# Substitutions in an antibody Fv against acylphosphatase

The target was an animal acylphosphatase, a small enzyme that hydrolyses acyl phosphates. Its binding site combined an exposed helix with neighbouring loops and strands near the C-terminus.

Target sequence: MSLLDKLVRIAVSIIIIDLQYTRLTALEHSLAGWVMNTSHKTVVGQLQGKKASVRLMKKWLKETGSPKSRIDRCKFSNEKTISSLEFSTFTIRK

Starting Fv: VH: EVQLLESGGGLVQPGGSLRLSCAASGITFDDQDILYWVRQAPGKGLEWIGSIIQTPRPITYYADSAKGRFTISRDNSKNTLYLQMNSLRAEDTAVYYCARFSETELKVDTLWGQGTLVTVSS VL: DIQMTQSPSSLSASVGDRVTITCQASESIDYNLLAWYQQKPGKAPKLLIYRASTLQSGVPSRFSGSGSGTDFTLTISSLQPEDFATYYCQQYGINGLKPKTFGGGTKVEIK

Folding the sequences together gives this model.
Amino acid sequence: MSLLDKLVRIAVSIIIIDLQYTRLTALEHSLAGWVMNTSHKTVVGQLQGKKASVRLMKKWLKETGSPKSRIDRCKFSNEKTISSLEFSTFTIRK
Amino acid sequence: EVQLLESGGGLVQPGGSLRLSCAASGITFDDQDILYWVRQAPGKGLEWIGSIIQTPRPITYYADSAKGRFTISRDNSKNTLYLQMNSLRAEDTAVYYCARFSETELKVDTLWGQGTLVTVSS
Amino acid sequence: DIQMTQSPSSLSASVGDRVTITCQASESIDYNLLAWYQQKPGKAPKLLIYRASTLQSGVPSRFSGSGSGTDFTLTISSLQPEDFATYYCQQYGINGLKPKTFGGGTKVEIK
Repeated sequence: MSLLDKLVRIAVSIIIIDLQYTRLTALEHSLAGWVMNTSHKTVVGQLQGKKASVRLMKKWLKETGSPKSRIDRCKFSNEKTISSLEFSTFTIRK
Repeated sequence: EVQLLESGGGLVQPGGSLRLSCAASGITFDDQDILYWVRQAPGKGLEWIGSIIQTPRPITYYADSAKGRFTISRDNSKNTLYLQMNSLRAEDTAVYYCARFSETELKVDTLWGQGTLVTVSS
Repeated sequence: DIQMTQSPSSLSASVGDRVTITCQASESIDYNLLAWYQQKPGKAPKLLIYRASTLQSGVPSRFSGSGSGTDFTLTISSLQPEDFATYYCQQYGINGLKPKTFGGGTKVEIK
């Protein structure tokens, strides 16, 4: 297994995004995890999957929210290598 | 009691059409639920037919055996999943099950209907 | 589409026997998202194991799953009378956008 095939778990924080399209895009990249709205009208969540897939999702999150913008709309934290997925799919939490 | 109930099965001639319904009771289909149809020919194994997710827009996938002939849809206001079957053939004779996959933070849940028999013969 | 091959197609066993059923995928199963189902005649399938090795709630601990990549195994450590059934593996993927393929089934019969 190459380093890009390692499974990772990462937390995300996003200023503004459409949750339904975020879920669809995560599913299309074969990622598990979740997103939800916070009480402060931001979005938090967790991505899990192959490191290569997570990289593609990070790119999409940055470009969809703020392509060419000087404002950093999403942050990623707490990346860890995991041995297996903790979820079977990607959901929107309420 | 939470259950899925298929209906609309019966005897149909080759080339005919049939619409199956799968009604949920005791639970409401969530937009995030993955719904699918699985069939089982008499004495044979399980065969996935197709799946649907509803949001952000309806997206369906079909097994090769179903493409072009079968259409999956759902109507959340009626809490019902549908399978429209056209150009039926003898090989489509099977028990048809609907199923729901759901995952929450706490558990994975799969829910299956009891099945409805479709017989295609002249 | 990923093809799922189960072995054996049937087996005969006695109560108390250890039973092993295998499932082989034509290509590596992403994230080991593989399920095992039990089906009794006239009934819908029942989920036993998901994510290759996680036991579903309410399923007896004599059932276990193992394997990764292309090769997966369902084991019943001590067969009980209620375990005579047909067992299916299923590749299910993260979403409904990919095919959900079943193995051909393994019928476990009383010897």

All structures and outcomes here were computed, and none rests on a binding measurement. Numbering is sequential along each chain. Binder residues carry HC (heavy chain) or LC (light chain), and unprefixed residues belong to the target.

Initially, HC CDR1, HC CDR2 and LC CDR3 met the helix from Q20 to E28, HC CDR3 lay along F87 to R93, and LC CDR1 reached K50. Each mutant was built on and compared with the best design so far, called the reference.

## HC E103→W

Swapped into the reference, HC E103→W did not appreciably alter predicted binding and was not kept. The CDR3 glutamate had hydrogen-bonded to the backbone of S88 and T89. Tryptophan still lay against both but gave up those bonds and contact with F87. New bonds from HC T104 and HC E105 to S88 may have compensated.

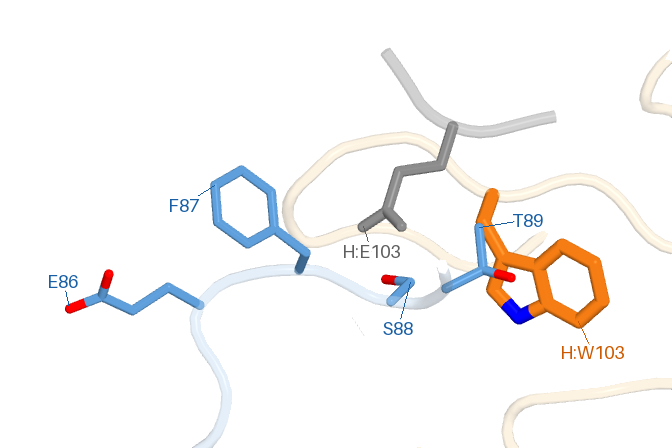
HC E103→W beside E86 to T89, with the old side chain gray, the new one orange and target residues blue. Here and below, any dashes link polar atoms that lie close in one sampled model; a bond that most other predictions lack is treated as absent in the text.

## LC N95→G

With LC N95→G, engagement with the target was predicted to be enhanced. The CDR3 asparagine had touched L27 and bonded to its backbone, whereas glycine only grazed L27 and T89. LC L97 now settled against L27, suggesting that a smaller, more flexible residue let the loop fit the helix better. This mutant became the reference.

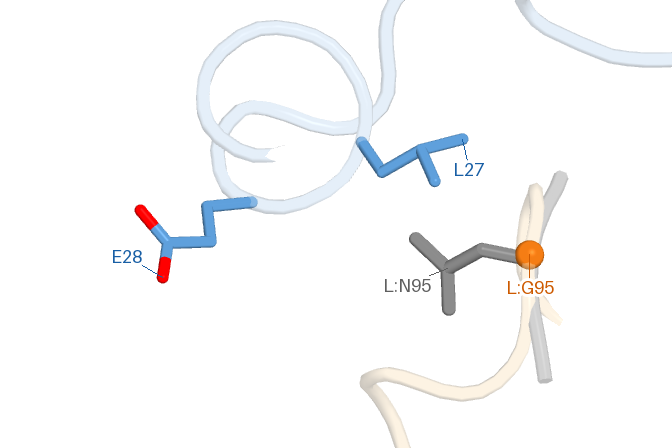
LC N95→G beside L27 and E28.

## HC I59→V

The prediction for HC I59→V was that binding stayed flat. Valine, one carbon smaller, loosened this CDR2 position's contact with L24, while HC Y61 gained a possibly offsetting hydrogen bond to E28. Isoleucine was retained.

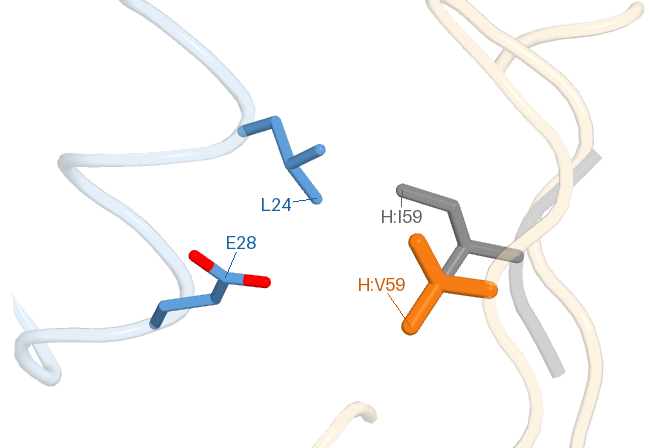
HC I59→V beside L24 and E28.

## HC D31→E + HC Q32→N

In the model, HC D31→E + HC Q32→N looked like a better binder than the reference. In CDR1, the longer glutamate just reached Q20, where aspartate had lacked a steady partner. Asparagine bonded to R23 through its side chain, as glutamine had through its backbone. HC I53 also replaced HC I59 against L24. Neither substitution could be credited alone, and both were carried forward.

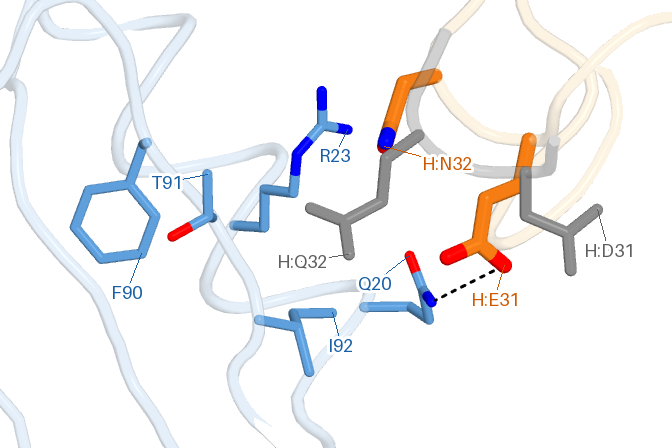
HC D31→E + HC Q32→N beside Q20, R23 and F90 to I92.

## LC Y31→S + LC G95→A

Predicted affinity after LC Y31→S + LC G95→A was greatly reduced, and the pair was discarded. The CDR1 tyrosine had covered L7, S30, G49 and L85 and bonded to the backbone of S30 and K50. Serine probably could not span that patch, and alanine may have constrained CDR3, but the mutant could not be placed reliably enough to tell.

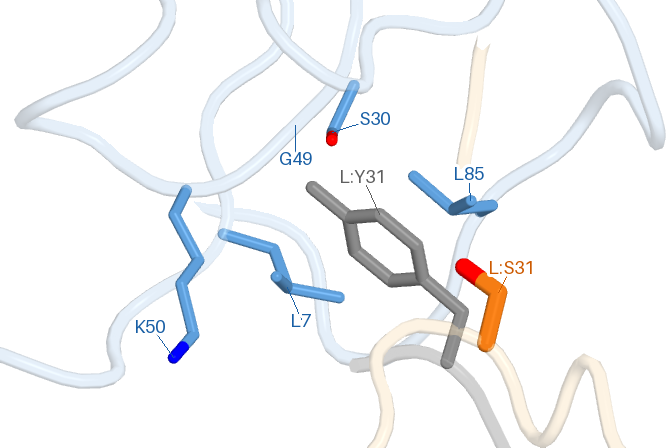
LC Y31→S laid onto the earlier pose, beside L7, S30, G49, K50 and L85.

## HC E105→N + LC K98→F

Introduced into the reference, HC E105→N + LC K98→F impaired predicted binding. The glutamate had contacted F87 and hydrogen-bonded with S88, while the lysine had formed a salt bridge with E28, which phenylalanine cannot do. Neither new CDR3 residue found a steady partner, and neither was kept.

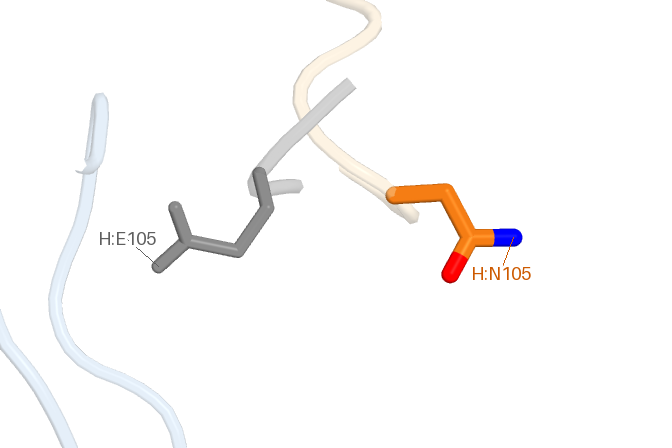
HC E105→N, with the old binder laid onto the new pose and no target residue near enough to draw.

## HC E105→G

When the binder took on HC E105→G, its modelled engagement was impaired. Glycine retained backbone hydrogen bonds with S88 but had no side chain to rest against F87 and S88. That loss, along with the bond from HC N32 to R23, may explain the decline. Glutamate stayed.

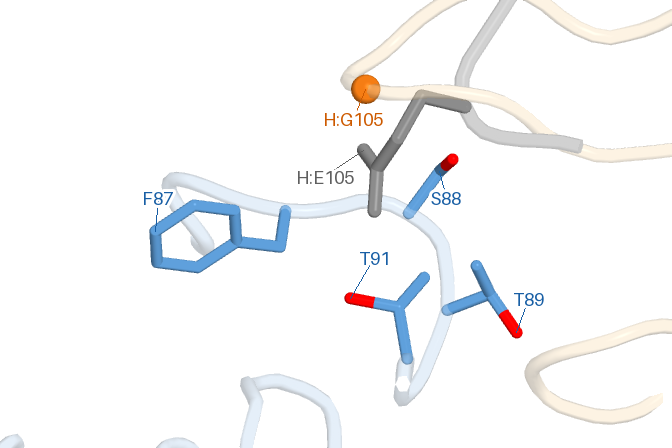
HC E105→G beside F87, S88, T89 and T91.

## HC I53→V + HC L106→G

For HC I53→V + HC L106→G, predicted binding went up. In CDR2, valine surrendered isoleucine's contact with L24 and only brushed R23 and L27. In CDR3, glycine came just within reach of E86 and F87, where leucine had made no steady contact.

The Fv shifted: the HC E31 backbone bonded to R23, and HC N32 moved to T91 and the I92 backbone. Reduced bulk may have permitted this new seating, though the two contributions were not separated. The pair entered the reference.

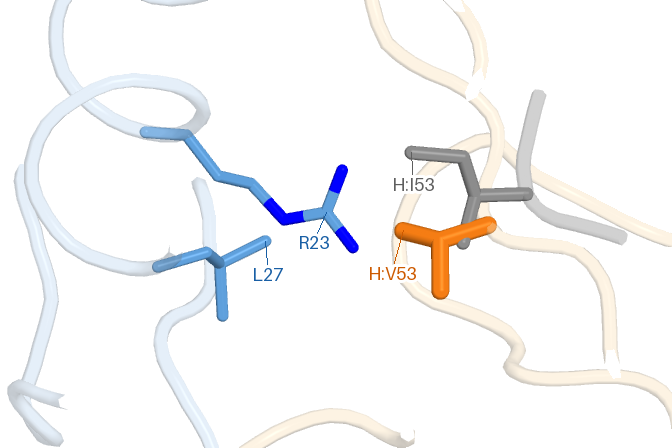
HC I53→V beside R23 and L27, with the old binder laid onto the new pose.

## HC Q54→V + HC R57→K

The HC Q54→V + HC R57→K mutant was modelled as a worse binder and was set aside. The glutamine backbone had bonded to R23, and arginine had lain against L24 while pairing with E28. Both CDR2 positions lost these contacts. Lysine preserved the charge but perhaps lacked arginine's reach.

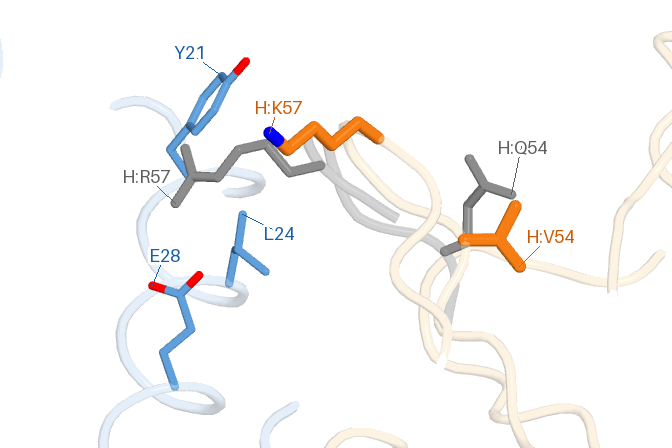
HC Q54→V + HC R57→K beside Y21, L24 and E28.

## HC N32→Y + HC E103→F

Computed affinity after HC N32→Y + HC E103→F was reduced. Tyrosine preserved the contacts with T91 and I92 and added R23. Phenylalanine merely grazed T89, losing glutamate's hydrogen bonds to S88 and T89, a plausible source of the cost. The pose also shifted, taking HC P56 off Q20 and Y21. Neither substitution was kept.

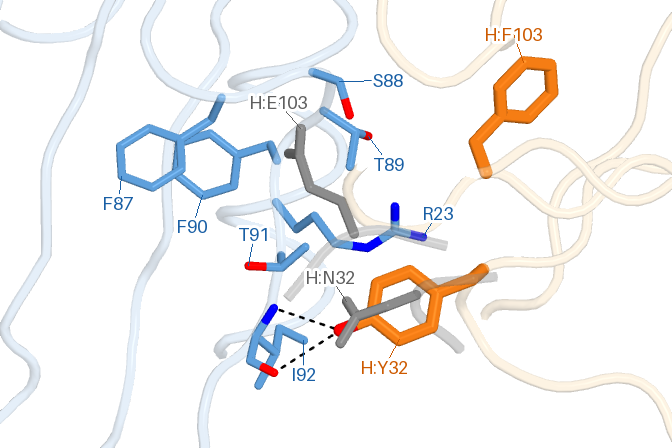
HC N32→Y + HC E103→F beside R23 and F87 to I92.

## HC V53→M + HC F101→Y

Placed in the reference, HC V53→M + HC F101→Y left predicted binding about the same. The longer methionine made fuller contact with L27, while tyrosine loosened phenylalanine's CDR3 contact with S88. LC K98 gained a bond to S30, but HC R57 lost its salt bridge. Gains and losses apparently balanced, and the reference stood.

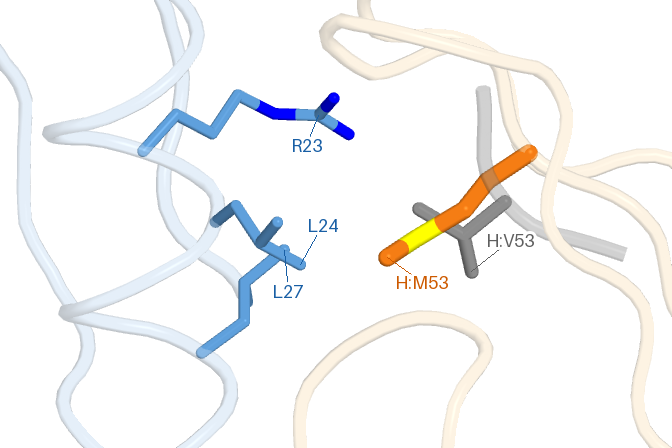
HC V53→M beside R23, L24 and L27.

## HC E103→R + HC G106→R

With HC E103→R + HC G106→R, engagement was predicted to be severely impaired. HC R103 lost glutamate's bonds to S88 and T89. HC R106 reached F87 and the E86 backbone but lay near the similarly charged R93. Lost bonds and repulsion probably outweighed the gains, and the pair was dropped.

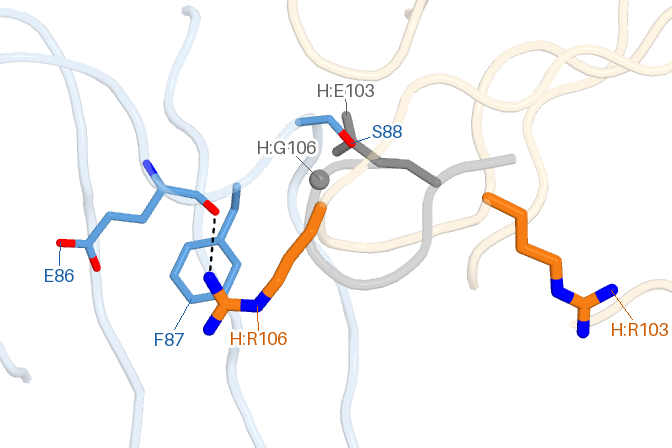
HC E103→R + HC G106→R beside E86 to S88, with the old binder laid onto the new pose.

## HC N32→V + HC I34→L

For HC N32→V + HC I34→L, predicted binding was sharply down. Valine, lacking asparagine's amide, left T91 and the I92 backbone for R23. Nearby in CDR1, leucine lost isoleucine's faint contact with T89. The missing amide was a plausible cause, although it was not isolated. Both substitutions were rejected.

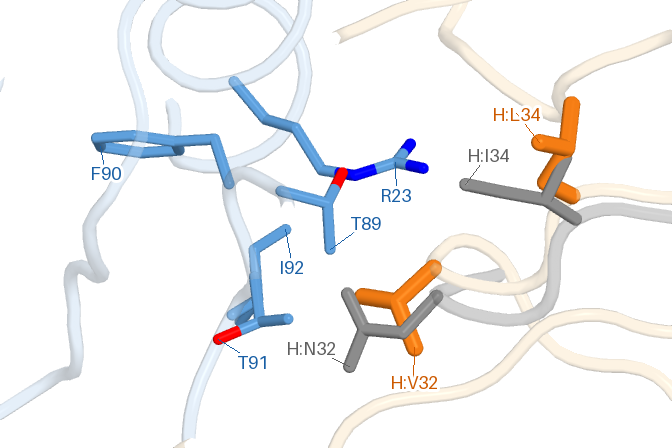
HC N32→V + HC I34→L beside R23 and T89 to I92.

## HC N32→S + LC L97→F

In the prediction, HC N32→S + LC L97→F looked like a far worse binder. Serine, perhaps too short, lost T91 and I92. Phenylalanine added L24 to leucine's contacts with L27 and E28, but the Fv shifted and HC CDR2 lost contacts with R23, L24 and E28. Either substitution could have been responsible, and neither was retained.

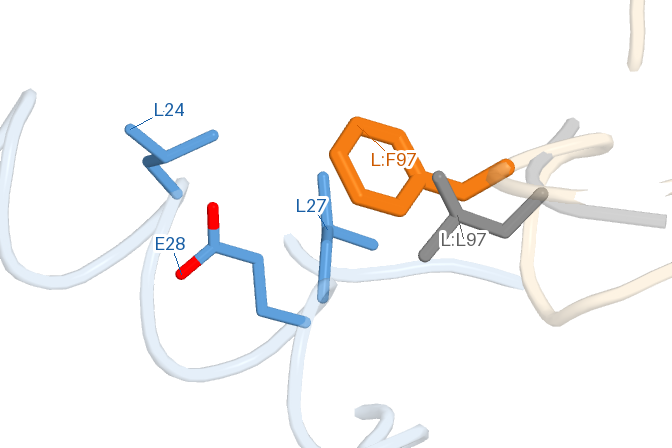
LC L97→F beside L24, L27 and E28.

## HC E103→Y + LC I94→H

Expected affinity after HC E103→Y + LC I94→H was greatly reduced. Glutamate had bonded to S88 and T89, and the CDR3 isoleucine had nestled against S30, L31 and A32. The rings may have fitted these sites poorly, but without a dependable pose their contacts remained unknown. The reference was unchanged.

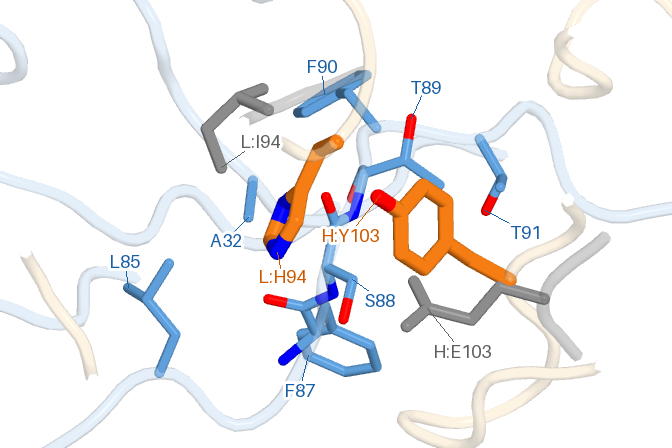
HC E103→Y + LC I94→H laid onto the earlier pose, beside A32, L85 and F87 to T91.

## HC E103→L

On its own, HC E103→L strongly impaired predicted binding and was discarded. Leucine retained only contact with T89, the pose moved, and HC N32 lost its bond to I92. Hydrogen bonding to the S88 loop therefore seemed important. Tryptophan had been tolerated here, but in an earlier design where neighbouring residues supplied replacement bonds.

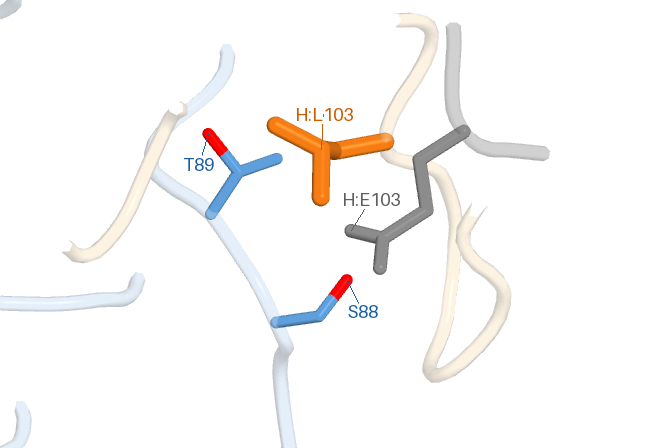
HC E103→L beside S88 and T89, with the old binder laid onto the new pose.

## HC T104→V + HC E105→G

With HC T104→V + HC E105→G, engagement was predicted to be preserved. HC position 104 had no steady contact before or after, and HC position 105 only skimmed F87 and R93. HC E105→G had been costly when glutamate lay against F87 and S88, so the intervening change of pose had probably left it less to lose. The pair was not adopted.

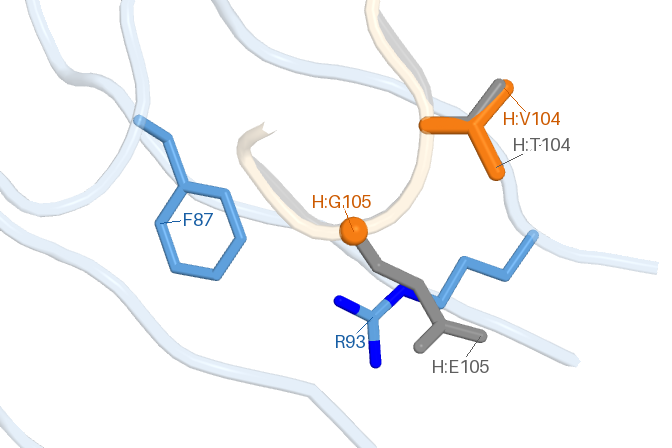
HC T104→V + HC E105→G beside F87 and R93.

## The resulting design and the target's preferences

The best design combined LC N95→G + HC D31→E + HC Q32→N + HC I53→V + HC L106→G. It was predicted to bind far better than the starting Fv, with a confidently modelled interface.

Final Fv: VH: EVQLLESGGGLVQPGGSLRLSCAASGITFDENDILYWVRQAPGKGLEWIGSIVQTPRPITYYADSAKGRFTISRDNSKNTLYLQMNSLRAEDTAVYYCARFSETEGKVDTLWGQGTLVTVSS VL: DIQMTQSPSSLSASVGDRVTITCQASESIDYNLLAWYQQKPGKAPKLLIYRASTLQSGVPSRFSGSGSGTDFTLTISSLQPEDFATYYCQQYGIGGLKPKTFGGGTKVEIK

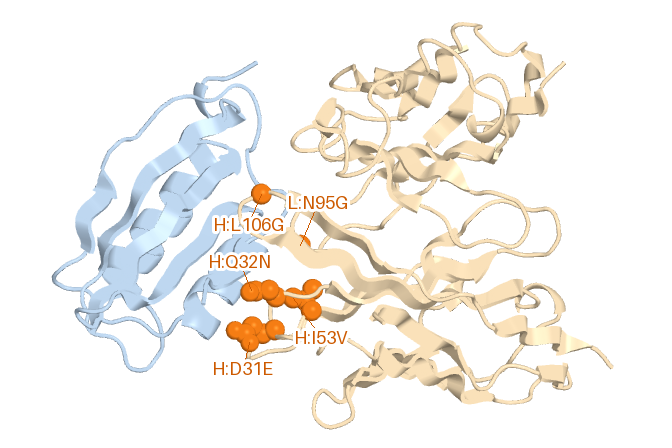
The final complex, with the target pale blue, the binder pale orange and side chains differing from the start as orange spheres.

Along the target's C-terminal stretch, the predictions favored side chains that hydrogen-bond to backbone: HC E103 at S88 and T89 and, judging from paired substitutions, HC N32 at I92. On the helix, the favored design placed HC P56, HC I59 and LC L97 as nonpolar cover for L24 and L27, with HC R57 opposite E28. Aromatic LC Y31 and aliphatic LC I94 covered the surface around S30, though neither was tested alone.

The predictions also favored small residues at LC 95 and, jointly, HC 53 and HC 106, probably because they let neighbours settle. They disfavored removing the bonds of HC E103 without replacement and, within pairs, placing arginine near R93, shrinking LC Y31, or putting valine or serine at HC 32.